# Reshaping a minibinder against a DUF4352 protein

The surface covered by this binder was a patchwork of short helices, strands and loops on a DUF4352 domain-containing protein from Mesorhizobium ephedrae. It mixed exposed aromatic and aliphatic side chains with backbone groups available for hydrogen bonding, plus a scattering of charges. Every structure and binding outcome described here came from computation, not from experiment.

The target sequence, which may be one domain of the protein: MAASQPAPLKIVGAGEEVDTGRWRVAATGAGFKPADAKAAGYLDRQNLLFVRLRFTNLSAASSNAYVSVASLDLPADGLEAPTYLLARDGAMVFDLHPDMPEDVVAAWKWPEGRAVPQTLRVTFAGQLYKRRDNLYGAPGWFPADPAAAVDLPVKTVAAQ

The starting design, a 63-residue minibinder: MSKYEKLEKKVVEAAKDLSKDEIFEILVKLQRIVTEFVRKGDYSEEYKELKVAMYALYDIYKK

Predicted starting complex, target first:
Amino acid sequence: MAASQPAPLKIVGAGEEVDTGRWRVAATGAGFKPADAKAAGYLDRQNLLFVRLRFTNLSAASSNAYVSVASLDLPADGLEAPTYLLARDGAMVFDLHPDMPEDVVAAWKWPEGRAVPQTLRVTFAGQLYKRRDNLYGAPGWFPADPAAAVDLPVKTVAAQ
Amino acid sequence: MSKYEKLEKKVVEAAKDLSKDEIFEILVKLQRIVTEFVRKGDYSEEYKELKVAMYALYDIYKK
């Protein structure tokens, strides 16, 4: 009799797409922007750890729920939620529309004095649609265990 | 006037003397807060108000 084992966390390559249920996602790169390197507007004066991502909304409704998919596998102390910007021009990204792939950058304000990792693991959370027709459950999308992770080198952006 | 319409008017008034860069700074901070609400699954009245303010400010920014 073979004992049931939890499946190991699937590790995918950079740029490899993962179906998380609600979103198809790939992480294509990671970097660090020192405060003295150029970026858009307010972000110019911040230390940022960022991840380039491609999202496709697999649901039928426009949504901002992609912001829940990618998490950094590192201690969360001192980290605020990231800002999401369109990769091609730095415009702010809010809702993503069904079946329209978008390349975005998720940018975390990096705490003063915190060491910058040379390699970053990003985890992709799953989302499950659940139908409930009883008094205690509403239908909708719910969090699920991580679907996959990717290991990315962190490249420091040079000053311009 | 609804509370959301009042909030939108307050945002327009508050933003009238701000530069495009200052507005962008506020938008970045608002998006981070809204993102935290979404990550927690917190779709409360506070979340709705933050989104209204953020979209009103973004409408000003993109002009």

The binder's second helix ran from the target's Y42 and L43, past the strand residues T83 and Y84, to V67 and S68. Its third helix lay against a target loop carrying M92 and F94. Each mutant was built on the current lead, initially the starting design, and compared with it. All substitutions were in the binder.

## The M92 loop and the central strand

With M54->F, predicted affinity for the target decreased. The methionine, in the third helix, had rested against the target's F94. Phenylalanine reached M92 as well, and the binder's V34 and K51 met F94, but its Y58 lost hold of that ring. The rigid side chain may have rearranged a patch that flexible methionine already fitted. M54 stayed.

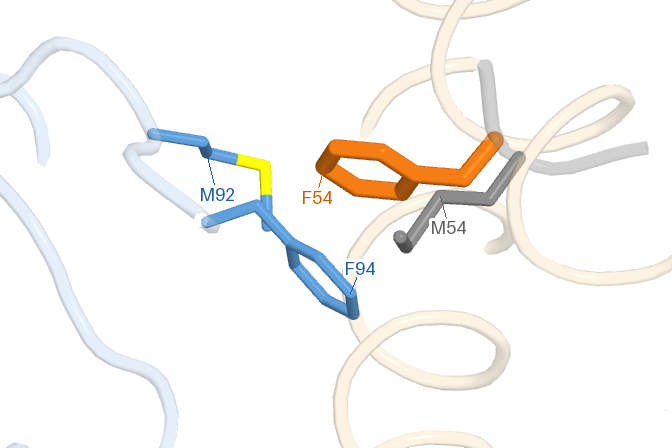
M54->F beside the target's M92 and F94, with the old side chain in gray, the new one in orange and target residues in blue. Here and below, any dashes link polar atoms that lie close in one sampled model; the text follows the consensus of the predictions, so the two can differ.

Q31->W was predicted to be highly detrimental to binding. From the middle of the second helix, the glutamine had hydrogen-bonded to the backbone of the target's Y84 and V93 while leaning on M92. With tryptophan, the binder could not be placed reliably at all. A bulky indole probably could not reproduce the bonds of a slim amide, and the mutant was dropped.

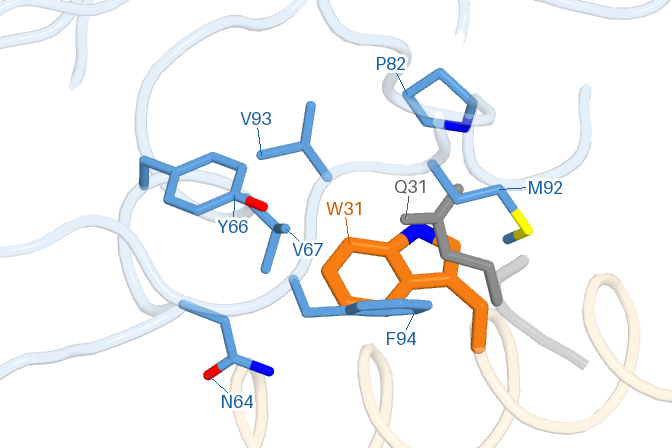
Q31->W among the target's N64, Y66, V67, P82, M92, V93 and F94.

Introduced together, E25->M and E36->M were a neutral change for predicted binding. In the second helix, methionine 25 lay against the target's Y42 as the glutamate had, and position 36 only grazed A81 either way. Small gains elsewhere, including a hydrogen bond from the binder's Y55 to the target's D95, brought no net advantage. Both glutamates were retained.

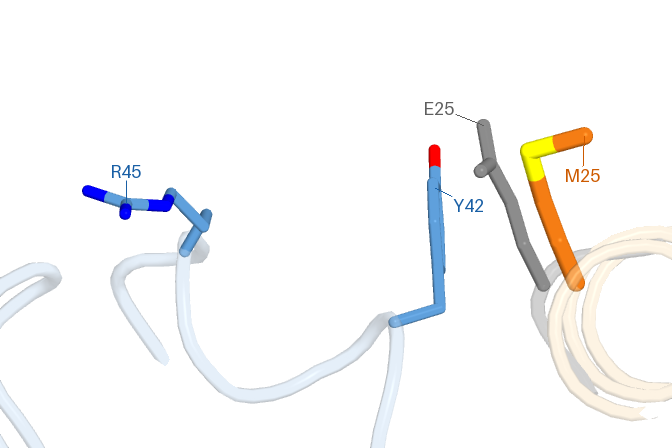
E25->M near the target's Y42 and R45.

With T35->V, modelled binding improved. The threonine, in the second helix, had sat against the target's V67 and A81. Valine kept those neighbours and added Y84, while the binder's Q31 gained a hydrogen bond to the target's T83. Exchanging a hydroxyl for a methyl preserves the branched shape, and it plausibly suited this largely nonpolar spot. This mutant became the current lead.

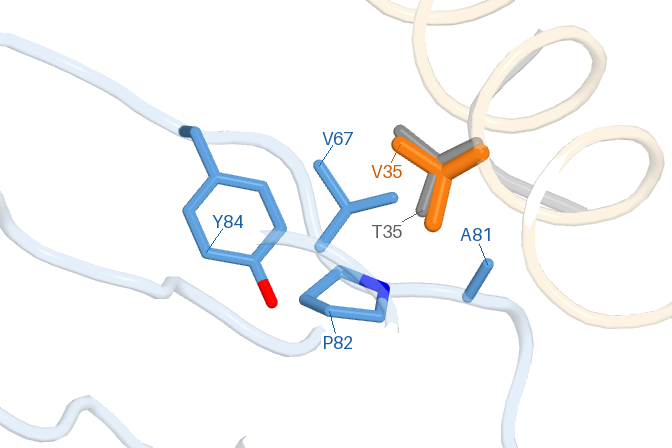
T35->V with the target's V67, A81, P82 and Y84.

Predicted affinity was maintained after the pair F24->M and Q31->H. Methionine touched the target's Y42, as phenylalanine did in the current lead. Histidine kept the hydrogen bonds to T83 and the V93 backbone and gave up the one to the Y84 backbone, lying against Y84 and F94 instead. Its polar ring seemed able to do much of glutamine's job, but the pair was not carried forward.

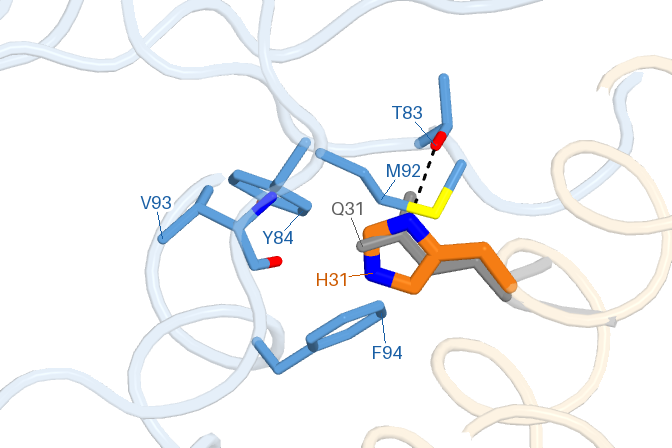
Q31->H with the target's T83, Y84, M92, V93 and F94.

Y55->E was likely neutral for binding, according to the prediction. The tyrosine, in the third helix, had leaned on the target's F94, whereas glutamate found no lasting partner. That aromatic contact appeared dispensable, and the current lead was unchanged.

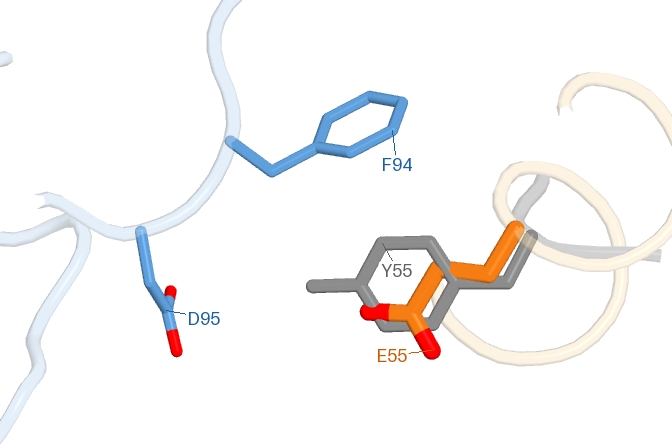
Y55->E near the target's F94 and D95.

Introduced into the second helix, L27->A was an improvement for computed binding. Leucine had touched the target's M92, and alanine still did, now joined there by the binder's F24, V28 and M54. Trimming the side chain may have let its neighbours close in around the target's methionine. A27 joined V35 in the current lead.

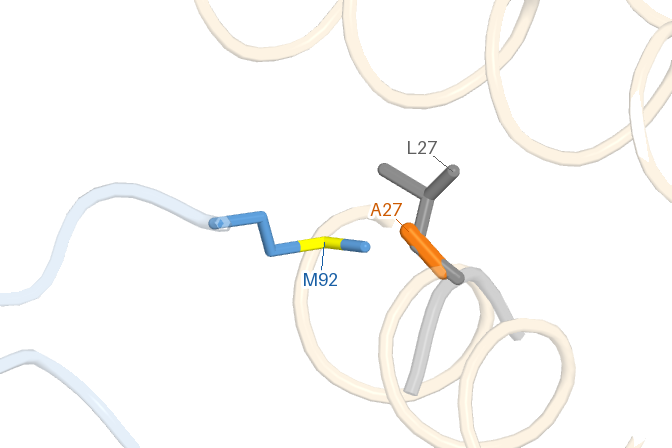
L27->A beside the target's M92.

## Along the second helix and its flanks

When Q31->N was combined with Y47->W, predicted binding suffered badly. Asparagine, one carbon shorter than glutamine, still touched the target's M92 but lost the hydrogen bonds to T83, Y84 and V93. In the third helix, tryptophan merely brushed the target's N64, to which tyrosine had been hydrogen-bonded. Too short a reach at 31 was a plausible cause, though both positions lost polar contacts. Neither substitution was kept.

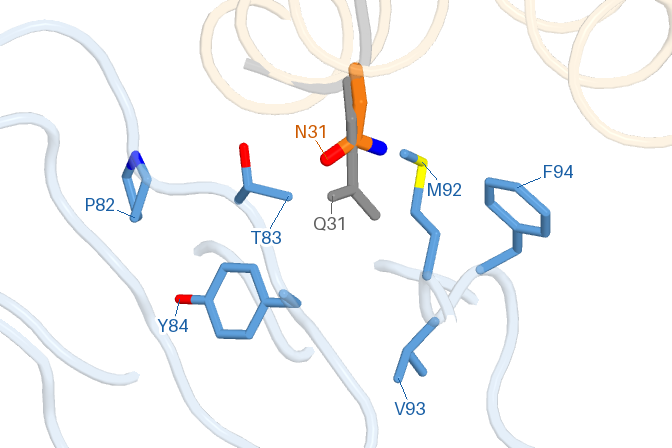
Q31->N with the target's P82, T83, Y84, M92, V93 and F94.

Following R32->F and R39->F, expected affinity decreased steeply. The binder's R32 had hydrogen-bonded to the target's Q46 and lain along A81 and T83. R39 had stretched past S68 and P82 to bond with the backbone of V67 and A70. Phenylalanine cannot donate such bonds, and the double mutant had no dependable binding position. The damage could not be assigned to either site alone, and both arginines stayed.

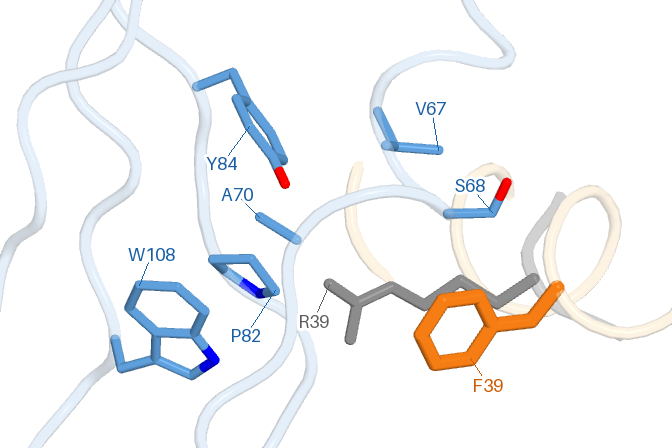
R39->F among the target's V67, S68, A70, P82, Y84 and W108.

K40->N was predicted to be neutral for binding. Neither side chain at this second-helix position engaged the target consistently, which probably explained the indifference. Contacts from the binder's F24 to the target's Y42 and from E36 to A81 slipped without evident cost. The lysine remained.

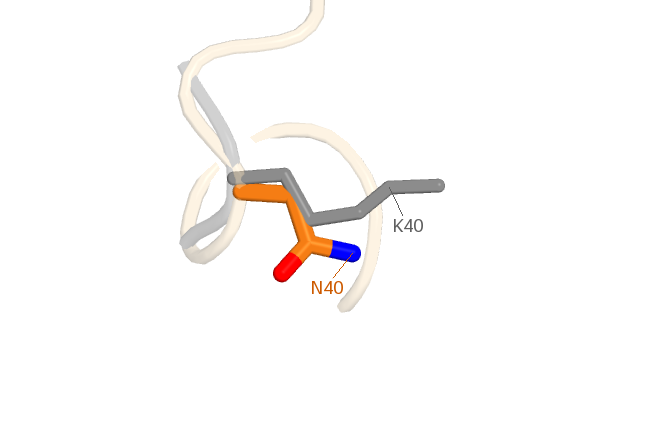
K40->N, with no target residue close enough to be drawn.

Introduced again, now alongside V35 and A27, M54->F was a setback for modelled binding. This time methionine already reached both M92 and F94 on the target, so the ring added no partner. The binder's V35 gained the target's P82 and E36 lost A81, shifts that did little to explain the result. Methionine's flexibility again seemed the better fit, and it stayed.

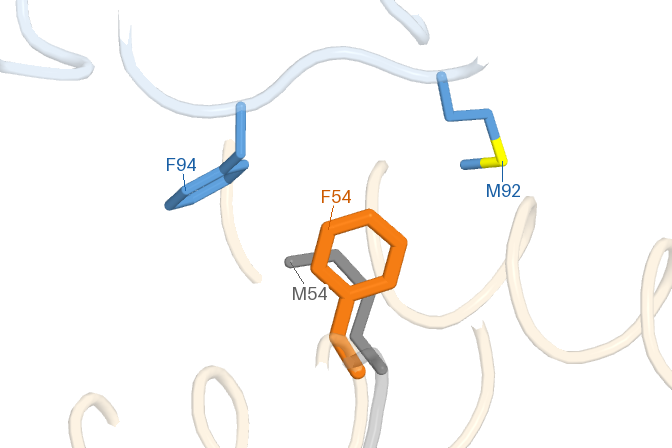
M54->F with the target's M92 and F94.

With Q31->F and R32->K together, computed binding suffered heavily. Phenylalanine touched the target's T83, Y84, M92 and F94 but made none of glutamine's hydrogen bonds. Lysine exchanged arginine's bond to Q46 for a salt bridge with E80, and the binder's R39 lost its bond to the target's A70 backbone. The new contacts apparently could not make up for the missing hydrogen bonds, and the pair was discarded.

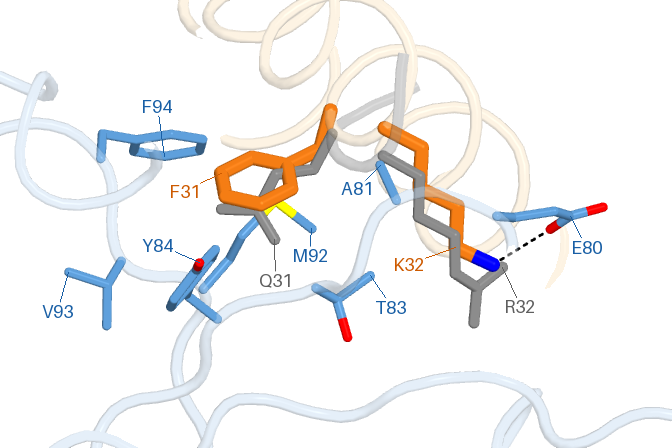
Q31->F and R32->K with the target's E80, A81, T83, Y84, M92, V93 and F94.

## The Y42 patch and the third helix

Predicted affinity increased with F24->E and Y55->E. Phenylalanine 24 had touched the target's Y42 and M92, whereas glutamate lay against G41 and Y42 and hydrogen-bonded to the Y42 backbone. Glutamate 55 kept tyrosine's contact with F94. Salt bridges appeared from the binder's D21 to the target's R45 and from K51 to D95, while A27 and V28 left M92.

Y55->E alone had looked neutral on an earlier lead, which hinted at a role for E24, but F24->E was never tested by itself. Both substitutions entered the current lead.

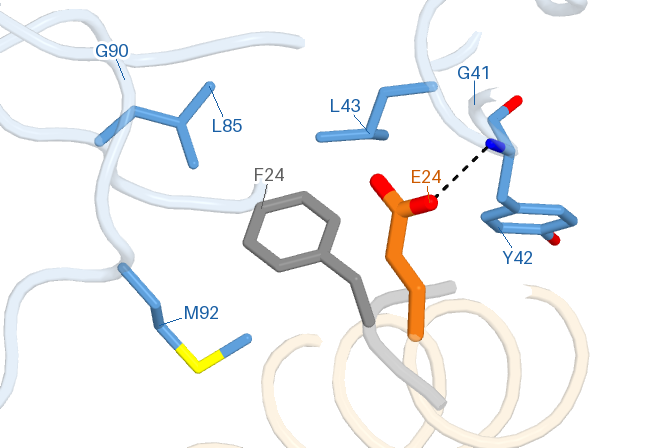
F24->E with the target's G41, Y42, L43, L85, G90 and M92.

Y47->L was likely neutral for binding in the models. Leucine gave up tyrosine's hydrogen bond to the target's N64 and made no regular contact in its place. That bond therefore seemed to contribute little, which also pointed suspicion at position 31 in the earlier mutant with Q31->N and Y47->W. Y47 was retained.

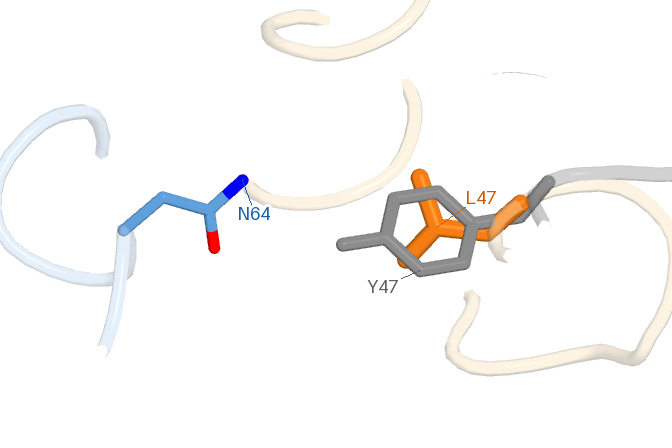
Y47->L near the target's N64.

Introduced into the third helix, E55->A was a major setback for predicted binding. Alanine still touched the target's F94, as glutamate had. Elsewhere, the binder's Q31 lost its hydrogen bond to the target's T83, which R32 now touched. The local contacts did not explain so large a drop, especially as tyrosine and glutamate had earlier been interchangeable. E55 stayed.

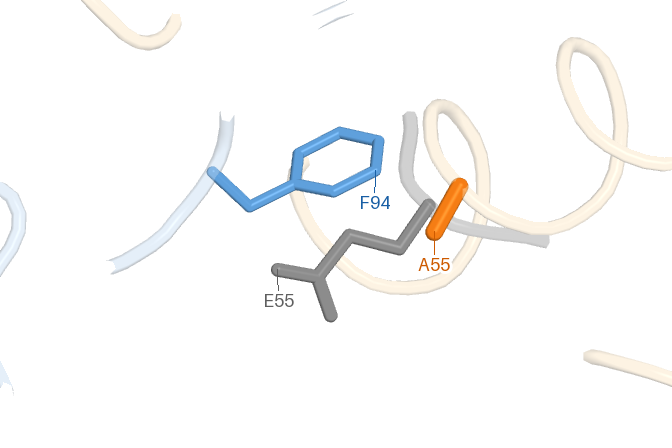
E55->A beside the target's F94.

With Y58->R, modelled binding suffered. This third-helix tyrosine had covered the target's A91, M92 and F94 and hydrogen-bonded to the M92 backbone. Arginine kept only a contact with M92. The binder's Q31, V34 and K51 met F94 while E55 left it. A broad ring with a hydroxyl probably matched this loop better than a flexible cation, and Y58 was kept.

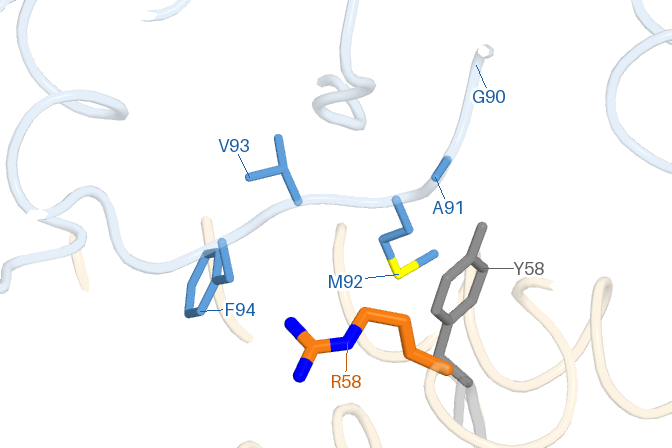
Y58->R with the target's G90, A91, M92, V93 and F94.

After E24->T and K29->L, computed affinity decreased sharply. Threonine still touched the target's Y42 but lost G41 and the backbone hydrogen bond. Lysine 29 had only skimmed Y42, and leucine made no persistent contact. The salt bridge from the binder's D21 to the target's R45 vanished, as did contacts from M54 to M92 and Y58 to A91. Threonine may have lacked the reach of the other residues tried at 24, though its effect was not isolated. The pair was rejected.

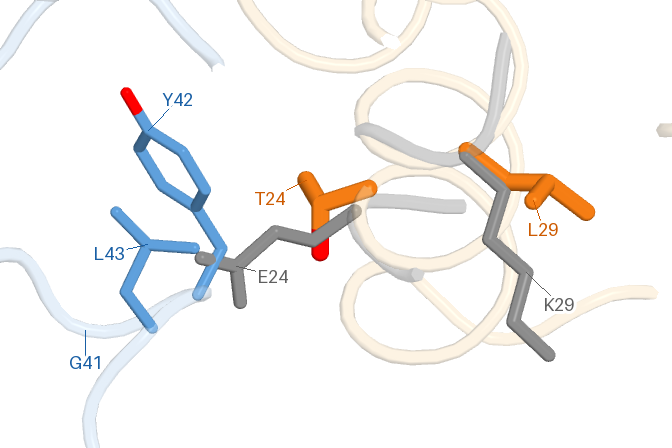
E24->T and K29->L near the target's G41, Y42 and L43.

Q31->V was predicted to be severely detrimental to binding. Short, nonpolar valine could not supply glutamine's hydrogen bonds to the target's T83 and the backbone of Y84 and V93, and the models settled on no trustworthy complex. Like tryptophan, it suggested that hydrophobic surface could not replace well-placed polar groups here. Q31 remained.

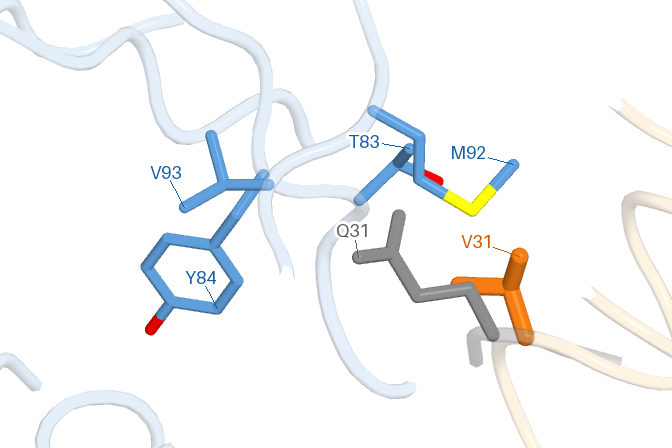
Q31->V with the target's T83, Y84, M92 and V93.

## The whole interface

The best design carried F24->E, L27->A, T35->V and Y55->E. It was predicted to bind far better than the starting design, with a confidently modelled interface.

Its sequence: MSKYEKLEKKVVEAAKDLSKDEIEEIAVKLQRIVVEFVRKGDYSEEYKELKVAMEALYDIYKK

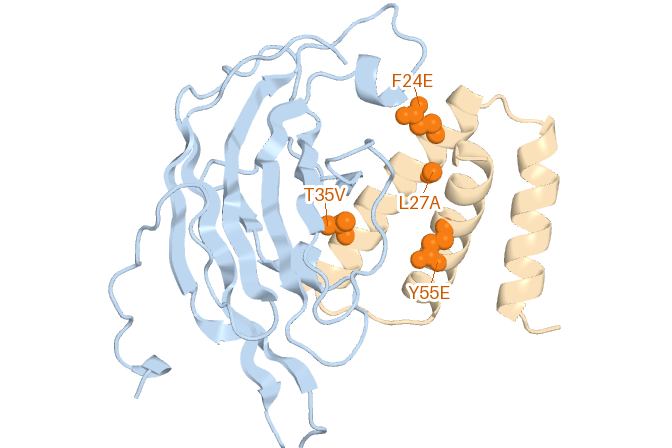
The final complex, with the target in pale blue, the binder in pale orange and the side chains that differ from the start as orange spheres.

At the centre, the predictions favored a binder side chain at 31 able to hydrogen-bond with the target's T83 and nearby backbone. Glutamine did this, and histidine was tolerated in a double mutant. Around it they favored nonpolar valine at 35 against the target's V67, A81 and Y84, and small alanine at 27 near M92. Arginines at 32 and 39 supplied further hydrogen bonds, although their separate worth was untested.

Over the target's M92 and F94, the predictions favored flexible methionine at 54 and tyrosine at 58. They also favored glutamates at 24 and 55, gained as a pair and accompanied by salt bridges to the target's R45 and D95. Binder positions 25, 36, 40 and 47 accepted some change.

The substitutions to avoid, on these predictions, were tryptophan or valine at 31, phenylalanine at 54, alanine at 55 and arginine at 58. Asparagine or phenylalanine at 31, threonine at 24 and phenylalanines at 32 and 39 also looked risky, though they appeared only in double mutants.